# Mutating a minibinder against a PH domain of ARAP2

The target is a PH domain of human ARAP2 (Arf-GAP with Rho-GAP domain, ANK repeat and PH domain-containing protein 2).

Target sequence: TPEKCGYLELRGYKAKIFTVLSGNSVWLCKNEQDFKSGLGITIIPMNVANVKQVDRTVKQSFEIITPYRSFSFTAETEKEKQDWIEAVQQSIA

Starting minibinder: NKWREKNIKELLKLLKELKKAPKVSKKEILYVKSMLQIIKENPDPHSIEAFKDLKEIAKDLLARQ

Modelled complex:
């Protein structure tokens, strides 16, 4: 399916963040229960965002860039990172 | 829901001020508009943190004087 979700490390947060790509937006939530309850930390509108690999050689990280701020995510594996980048790029297109 | 209506009205006022602000780019205005639209379309409108985040963004952009 075009939707993707999972826990990712987000710069500035100690605990992993439940990240949900749905339609053309990304939801950041403290955990899956909060997402199900409609309680989010913030929402990233993908119509005004771009995705970038922050460190292609060392860490499994990628960045979502908006006109106001950037979100730096770190995945558990390189495959997970690439899967997220691909999914996010499709949402932007 | 009176809380939701109040917050949306406040954000619309802030958006009007952003459109007048010379140091705020068109892309930044579109960012705020896009976040607000998603929040308005959310089937669960009670996310206080998302409203707070958007208000802080708008106020921060206006404070660039």
């Amino acid at each position: 399916t075009p939707e993707k979700c999972g826990y990712l490390e987000l710069r500035g947060y100690k605990a992993k963040i439940f990240t949900v790509l749905s339609g053309n937006s990304v939801w950041l939530c403290k955990n899956e229960q909060d997402f199900k309850s409609g309680l989010g930390i913030t929402i990233i509108p993908m119509n005004v965002a771009n995705v970038k690999q922050v460190d292609r050689t060392v860490k499994q990280s990628f960045e979502i860039i908006t006109p106001y701020r950037s979100f730096s995510f770190t995945a558990e594996t390189e495959k997970e990172k690439q899967d997220w980048i691909e999914a996010v790029q499709q949402s932007i297109a | 829901n009176k809380w939701r209506e109040k917050n949306i009205k406040e954000l619309l006022k802030l958006l009007k001020e952003l459109k007048k602000a010379p140091k705020v780019s068109k892309k930044e205005i579109l960012y705020v508009k896009s976040m607000l639209q998603i929040i308005k379309e959310n089937p669960d409108p009670h996310s206080i943190e998302a409203f707070k985040d958007l208000k802080e963004i708008a106020k921060d952009l206006l404070a660039r004087q």

Every structure and binding effect here, however plausible, is computed rather than measured.

## Arginine in place of Tyr31

Tyr31, on the binder's second helix, nestles among the target's Pro45, Val48, Thr66, Pro67 and Tyr68. How does an arginine variant stack up against the starting design, our first incumbent?

Far behind it in predicted binding. No reliable bound arrangement emerges, probably because a flexible, charged side chain suits this largely nonpolar patch poorly.

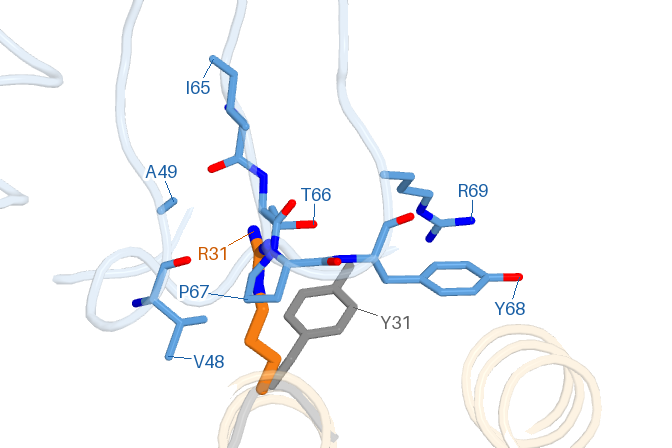
Arginine (orange) in place of Tyr31 (gray), overlaid on the incumbent's pose, with target residues in blue, including Val48, Pro67 and Tyr68. In every panel, a dashed line is a polar contact in that particular model; the discussion ignores those that don't recur across predictions.

## Tyrosine in place of Asp60

The binder's Asp60, on the third helix, rests against target Tyr68 and hydrogen-bonds to it. Would tyrosine here compromise the binder's hold?

Yes, the predicted hold weakens. The new ring touches Tyr68 without the hydrogen bond. Binder Leu61 also loses contact with that residue, and binder Asp53 loses its salt bridge to target Arg69, suggesting that the extra bulk unsettles the helix's fit.

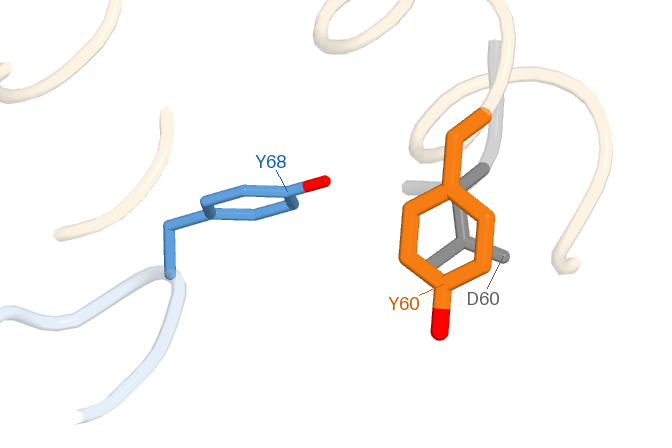
Tyrosine in place of Asp60, beside target Tyr68.

## Valine in place of Glu28

Glu28, on the binder's second helix, leans on target Pro67. Does valine here make the association less stable?

No, computed stability is about the same, and the incumbent stays. Valine also reaches Pro67, so this contact seems not to need a negative charge.

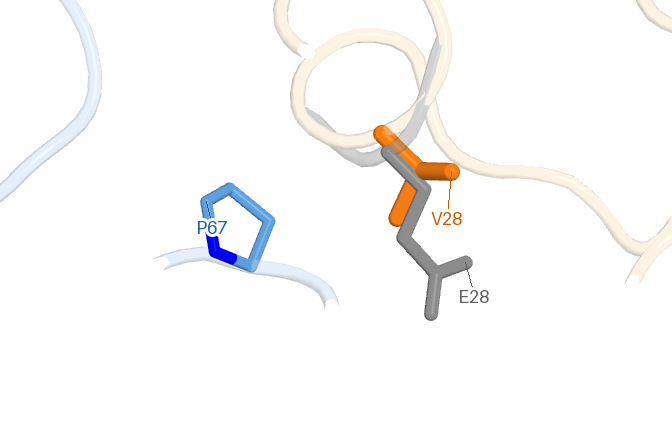
Valine in place of Glu28, beside target Pro67.

## Threonine in place of Tyr31, tryptophan in place of Asp53

Binder Tyr31 covers the patch around target Val48, while Asp53, on the third helix, hydrogen-bonds to target Thr42 and pairs with target Arg69. How does a variant with threonine and tryptophan, respectively, compare?

It is predicted to trail badly, with no trustworthy placement on the target. Threonine may leave the patch underfilled, and tryptophan cannot form a salt bridge, but their effects cannot be separated.

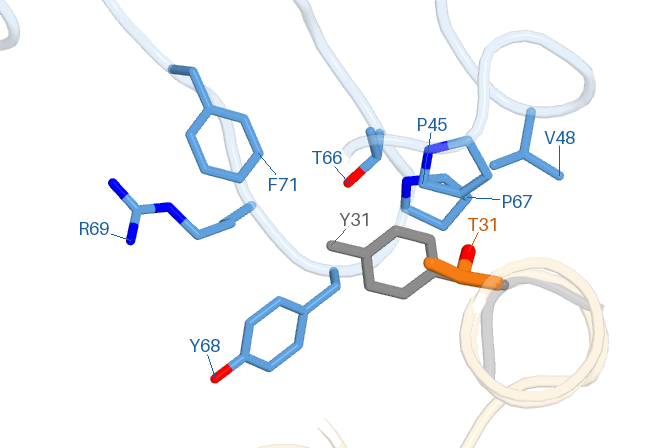
Threonine in place of Tyr31, with target Pro45, Val48, Pro67 and Tyr68.

## Glutamine in place of Tyr31

The ring of binder Tyr31 meets both Pro45 and Pro67 of the target. Would glutamine, polar but uncharged, loosen the grip?

Yes, the modelled grip is much weaker, and the binder finds no convincing position. Since a neutral replacement also fares poorly, the missing ring looks like a better explanation than charge alone.

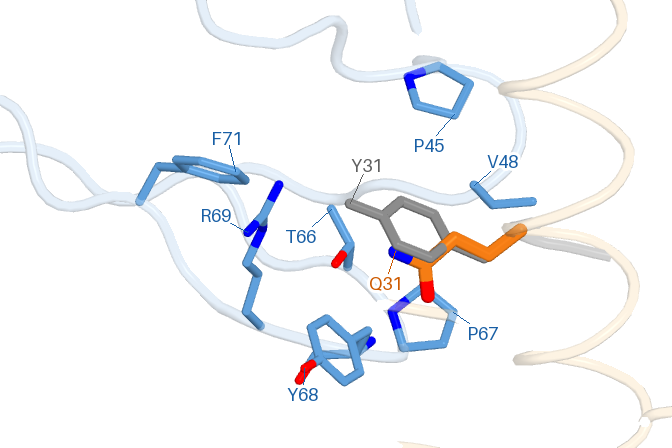
Glutamine in place of Tyr31, overlaid on the incumbent's pose near target Pro45, Val48, Pro67 and Tyr68.

## Arginine in place of Ile38, proline in place of Asp60

Ile38, on the binder's second helix, lies against target Ile43 and Pro45, and binder Asp60 bonds to target Tyr68. Do arginine and proline in their places destabilize the complex?

Yes, predicted stability falls sharply, and the binder sits differently. Arg38 hydrogen-bonds to the backbone of target Gly40, while Pro60 meets target Pro45 and Val48 and bonds through its backbone to target Asn47. Either a charge at a greasy contact or a proline in a helix could be responsible.

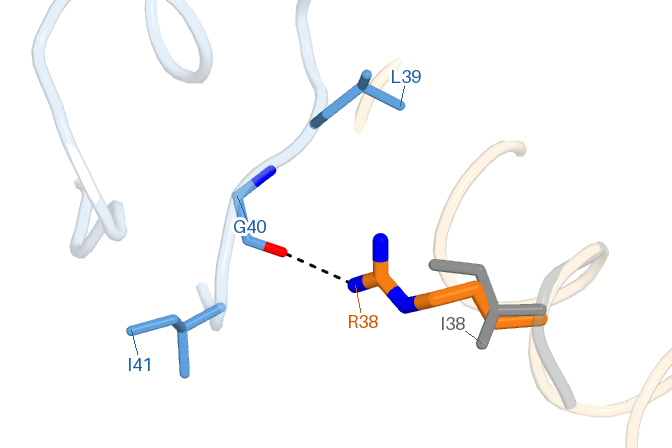
Arginine in place of Ile38, with the earlier binder overlaid on the variant's pose near target Leu39, Gly40 and Ile41.

## Isoleucine in place of both Tyr31 and Leu61

Binder Tyr31 and Leu61 touch target Tyr68 from the second and third helices. Where does a variant with isoleucine at both stand against the incumbent?

Far below it in computed binding, with no dependable docking. Hydrophobicity alone may be insufficient at binder position 31, though the second mutation could share the blame.

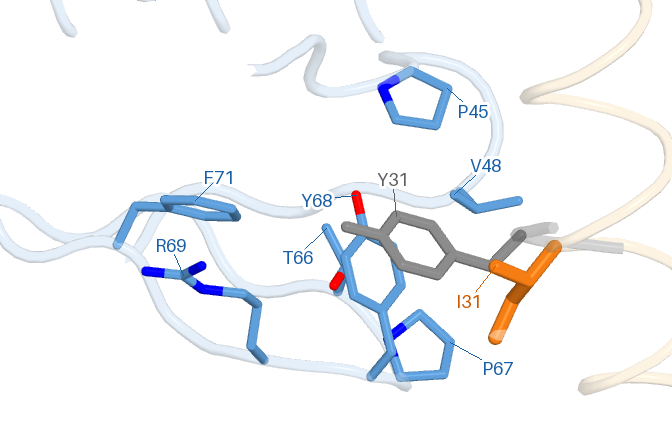
Isoleucine in place of Tyr31, with target Pro45, Val48, Pro67 and Tyr68.

## Lysine in place of Tyr31, methionine in place of Ile39

On the binder's second helix, Tyr31 fills the patch beside target Pro67, whereas Ile39 only grazes target Ile43. Would lysine and methionine, respectively, undermine the hold?

Yes, severely, according to the prediction, which leaves the binder's position uncertain. Losing the ring is the likelier cause, given the earlier variants, but methionine is not tested alone.

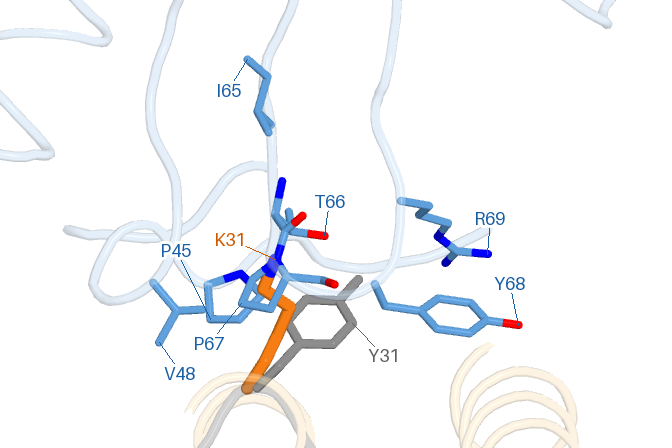
Lysine in place of Tyr31, overlaid on the incumbent's pose near target Pro45, Val48, Pro67 and Tyr68.

## Phenylalanine in place of Glu28

Binder Glu28 touches target Pro67, and aromatic rings often stack well on proline. Does phenylalanine here make the association less stable?

Yes, the modelled association is far less stable. The ring hardly meets Pro67, binder Asp53 loses its salt bridge to target Arg69, and binder Asp60 no longer nestles against target Tyr68. Since valine is tolerated, the trouble is probably size or shape.

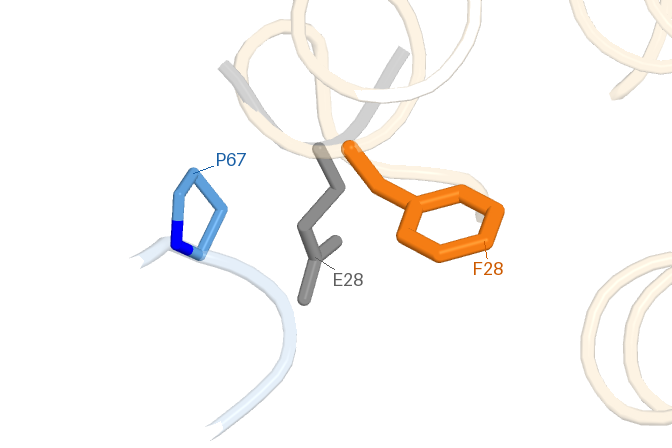
Phenylalanine in place of Glu28, beside target Pro67.

## Valine in place of Asn42

Asn42, in the loop between the binder's second and third helices, rests on target Trp27. How does a valine variant measure up?

Roughly level in predicted binding, so the starting design remains the incumbent. Valine keeps the Trp27 contact, suggesting that the amide adds nothing essential.

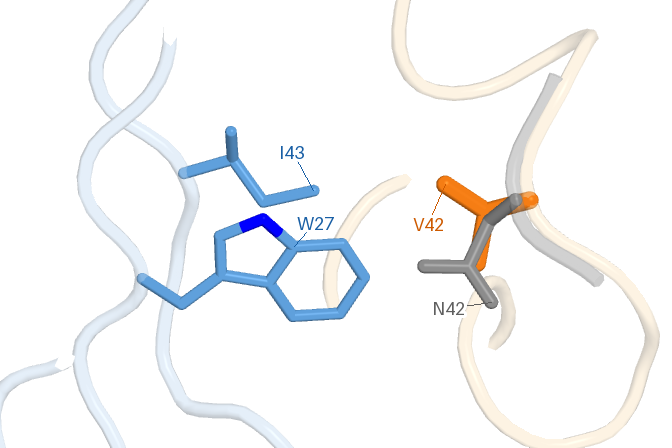
Valine in place of Asn42, near target Trp27 and Ile43.

## Phenylalanine in place of Tyr31, lysine in place of His46

Binder Tyr31 occupies the patch between target Pro45 and Tyr68, and His46, in the binder's loop, just brushes target Leu39. Would phenylalanine and lysine, respectively, compromise the hold?

Unlikely; the hold is predicted to tighten, and this variant becomes the incumbent. Phe31 keeps all of tyrosine's partners, while Lys46 settles against target Ser37 and Gly38. Shedding the hydroxyl may make the ring easier to bury, but the gain could come from either mutation.

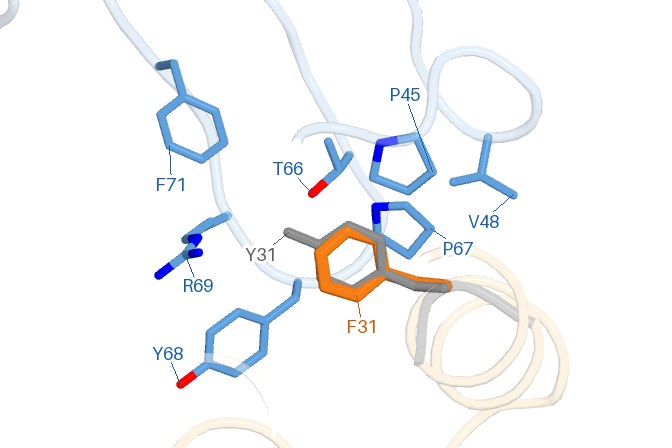
Phenylalanine in place of Tyr31, with target Pro45, Val48, Thr66, Pro67 and Tyr68.

## Isoleucine in place of Ala50

Ala50, on the binder's third helix, touches target Ile43. Does the larger isoleucine destabilize the complex?

No, computed stability rises, and the mutation is carried forward. Ile50 reaches target Trp27, Gly40 and Thr42 as well as Ile43, apparently filling space that alanine leaves empty. Binder Met35 now meets target Ile43, and binder Ser47 gains a contact with target Leu39 and a hydrogen bond to the Gly40 backbone. These gains seem to outweigh lost packing between binder Lys46 and target Gly38, and between binder Asp53 and target Thr42.

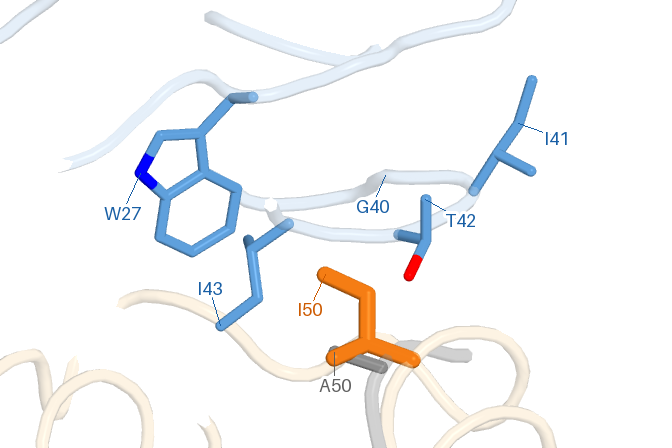
Isoleucine in place of Ala50, with target Trp27, Gly40, Thr42 and Ile43.

## Tyrosine in place of Phe31

The incumbent's Phe31 sits among target Pro45, Val48, Thr66, Pro67 and Tyr68. How does a variant restoring tyrosine compare?

It falls far behind in predicted binding and has no reliable pose. This isolates the hydroxyl, which is plausibly costly to bury. The contacts do not explain why the starting design accommodates it while this one does not.

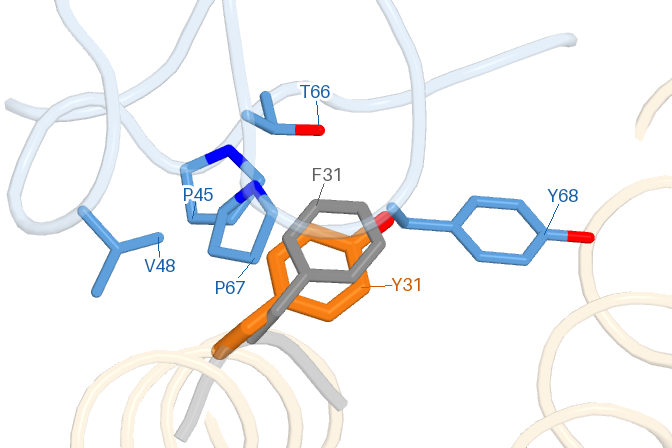
Tyrosine in place of Phe31, with target Pro45, Val48, Thr66, Pro67 and Tyr68.

## Methionine in place of Lys27, isoleucine in place of Asp60

Lys27, on the binder's second helix, lies along target Pro67, and binder Asp60 hydrogen-bonds to target Tyr68. Would methionine and isoleucine in their places weaken the grip?

Yes, the expected loss is large. Met27 still meets Pro67, but Ile60 scarcely reaches Tyr68. Binder Met35 parts from target Ile43, and binder Ser47 loses its contact with target Leu39 and its bond to Gly40. The missing aspartate hydrogen bond is a reasonable suspect, though neither mutation is isolated.

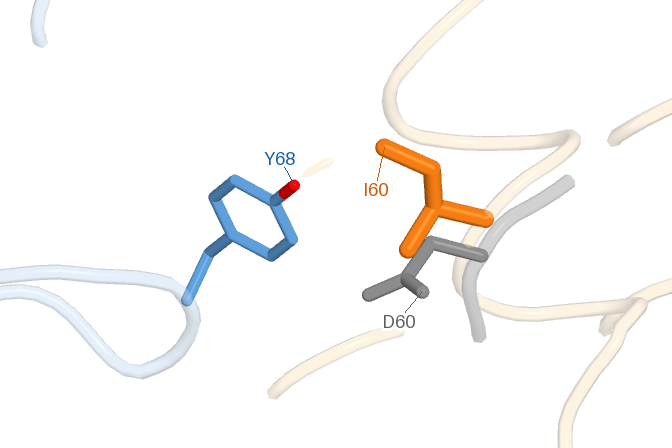
Isoleucine in place of Asp60, beside target Tyr68.

## Valine in place of Pro45

The binder's own Pro45, in its loop, sits against target Trp27. Does valine here make the association less stable?

No, it is predicted to become more stable, and valine joins the incumbent. Val45 keeps the Trp27 contact, while binder Met35 loses touch with target Ile43. The contacts do not explain the gain; perhaps the loop settles more comfortably without proline's constraint.

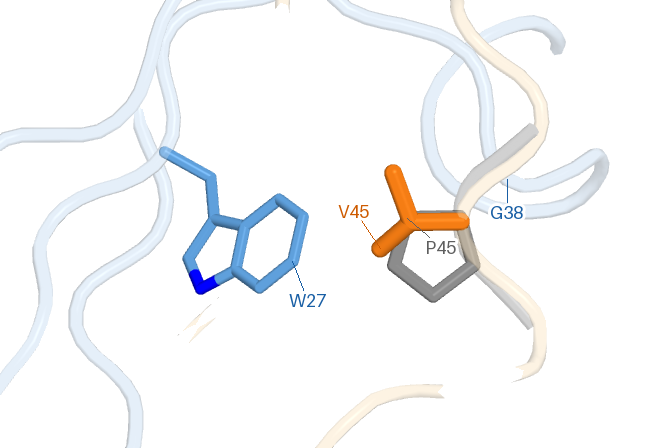
Valine in place of binder Pro45, near target Trp27 and Gly38.

## Lysine in place of Leu30

Leu30, on the binder's second helix, contacts target Val48. How does a lysine variant fare against the incumbent?

About even in modelled binding, so leucine stays. Lysine also touches Val48, presumably using its hydrocarbon stem while its charge remains in water.

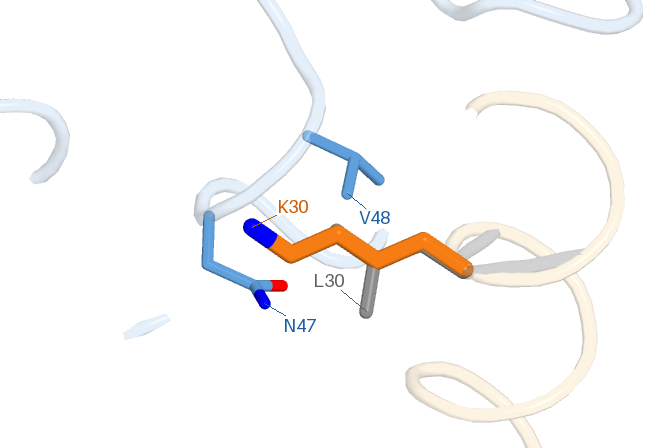
Lysine in place of Leu30, near target Asn47 and Val48.

## Threonine in place of both Lys27 and Ser47

Binder Lys27 touches target Pro67. Ser47, in the binder's loop, fits against target Leu39 and Gly40 and hydrogen-bonds to the latter's backbone. Would threonine at both positions compromise the hold?

Yes, the computed hold loosens. Thr27 keeps Pro67 and Thr47 keeps Leu39, but the Gly40 interactions disappear. The added methyl may crowd the loop's close approach, although the mutation at position 27 could contribute.

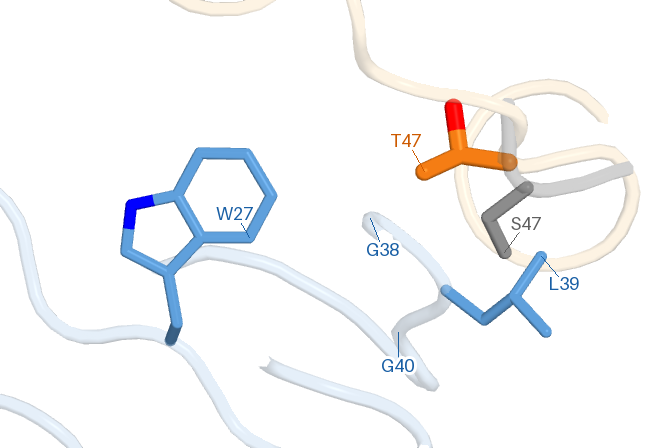
Threonine in place of Ser47, near target Trp27, Gly38, Leu39 and Gly40.

## Glycine in place of Glu49

Glu49, on the binder's third helix, forms a salt bridge with target Lys30. Does glycine here destabilize the association?

Yes, predicted stability drops steeply. Glycine makes no lasting target contact, and binder Asn42, Ser47 and Ile50 lose their packing against target Trp27, Gly40 and Thr42, respectively. Beyond removing a charge pair, glycine probably loosens the helix and its adjoining loop.

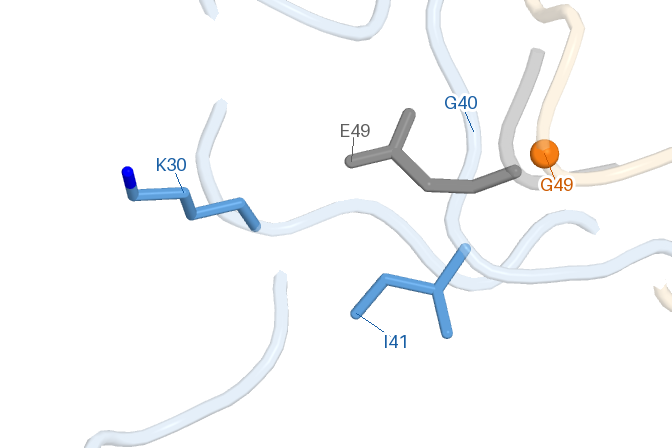
Glycine in place of Glu49, near target Lys30, Gly40 and Ile41.

## The resulting design

The best design carries phenylalanine in place of Tyr31, valine in place of Pro45, lysine in place of His46 and isoleucine in place of Ala50. Its predicted binding ranks far above the start's, and its interface is modelled with confidence.

Final sequence: NKWREKNIKELLKLLKELKKAPKVSKKEILFVKSMLQIIKENPDVKSIEIFKDLKEIAKDLLARQ

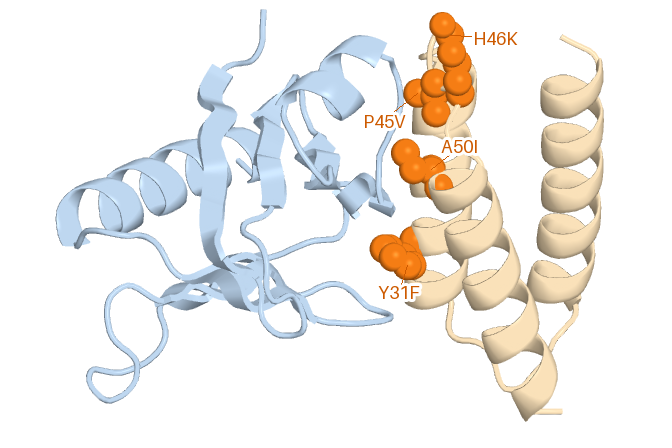
The whole final complex, with the target pale blue, the binder pale orange and side chains that differ from the start as orange spheres.

## What this target wants from a binder

The predictions favor two nonpolar anchors. At binder position 31, phenylalanine is the best of the residues tried against the target's Pro45, Val48, Thr66, Pro67 and Tyr68. At binder position 50, isoleucine beats alanine beside target Trp27 and Ile43. Binder Ile38 adds nonpolar contact nearby, and valine is preferred to proline at binder position 45.

Around these anchors, the favored design keeps well-placed polar partners: binder Glu49 with target Lys30, binder Asp53 with target Thr42 and Arg69, and binder Asp60 with target Tyr68. Its loop hydrogen-bonds to the target's backbone, reaching Gly40 through the small Ser47 and Gly38 through the main chain of Lys46.

Binder positions 28, 30 and 42 offer some freedom, accepting valine, lysine and valine, respectively, with little computed change. The predictions argue against losing the ring at 31, adding bulky aromatics at 28 or 60, and putting glycine at 49. Arginine at 38, threonine at 47, tryptophan at 53, and proline or isoleucine at 60 also look unfavorable, though each appears only alongside another mutation.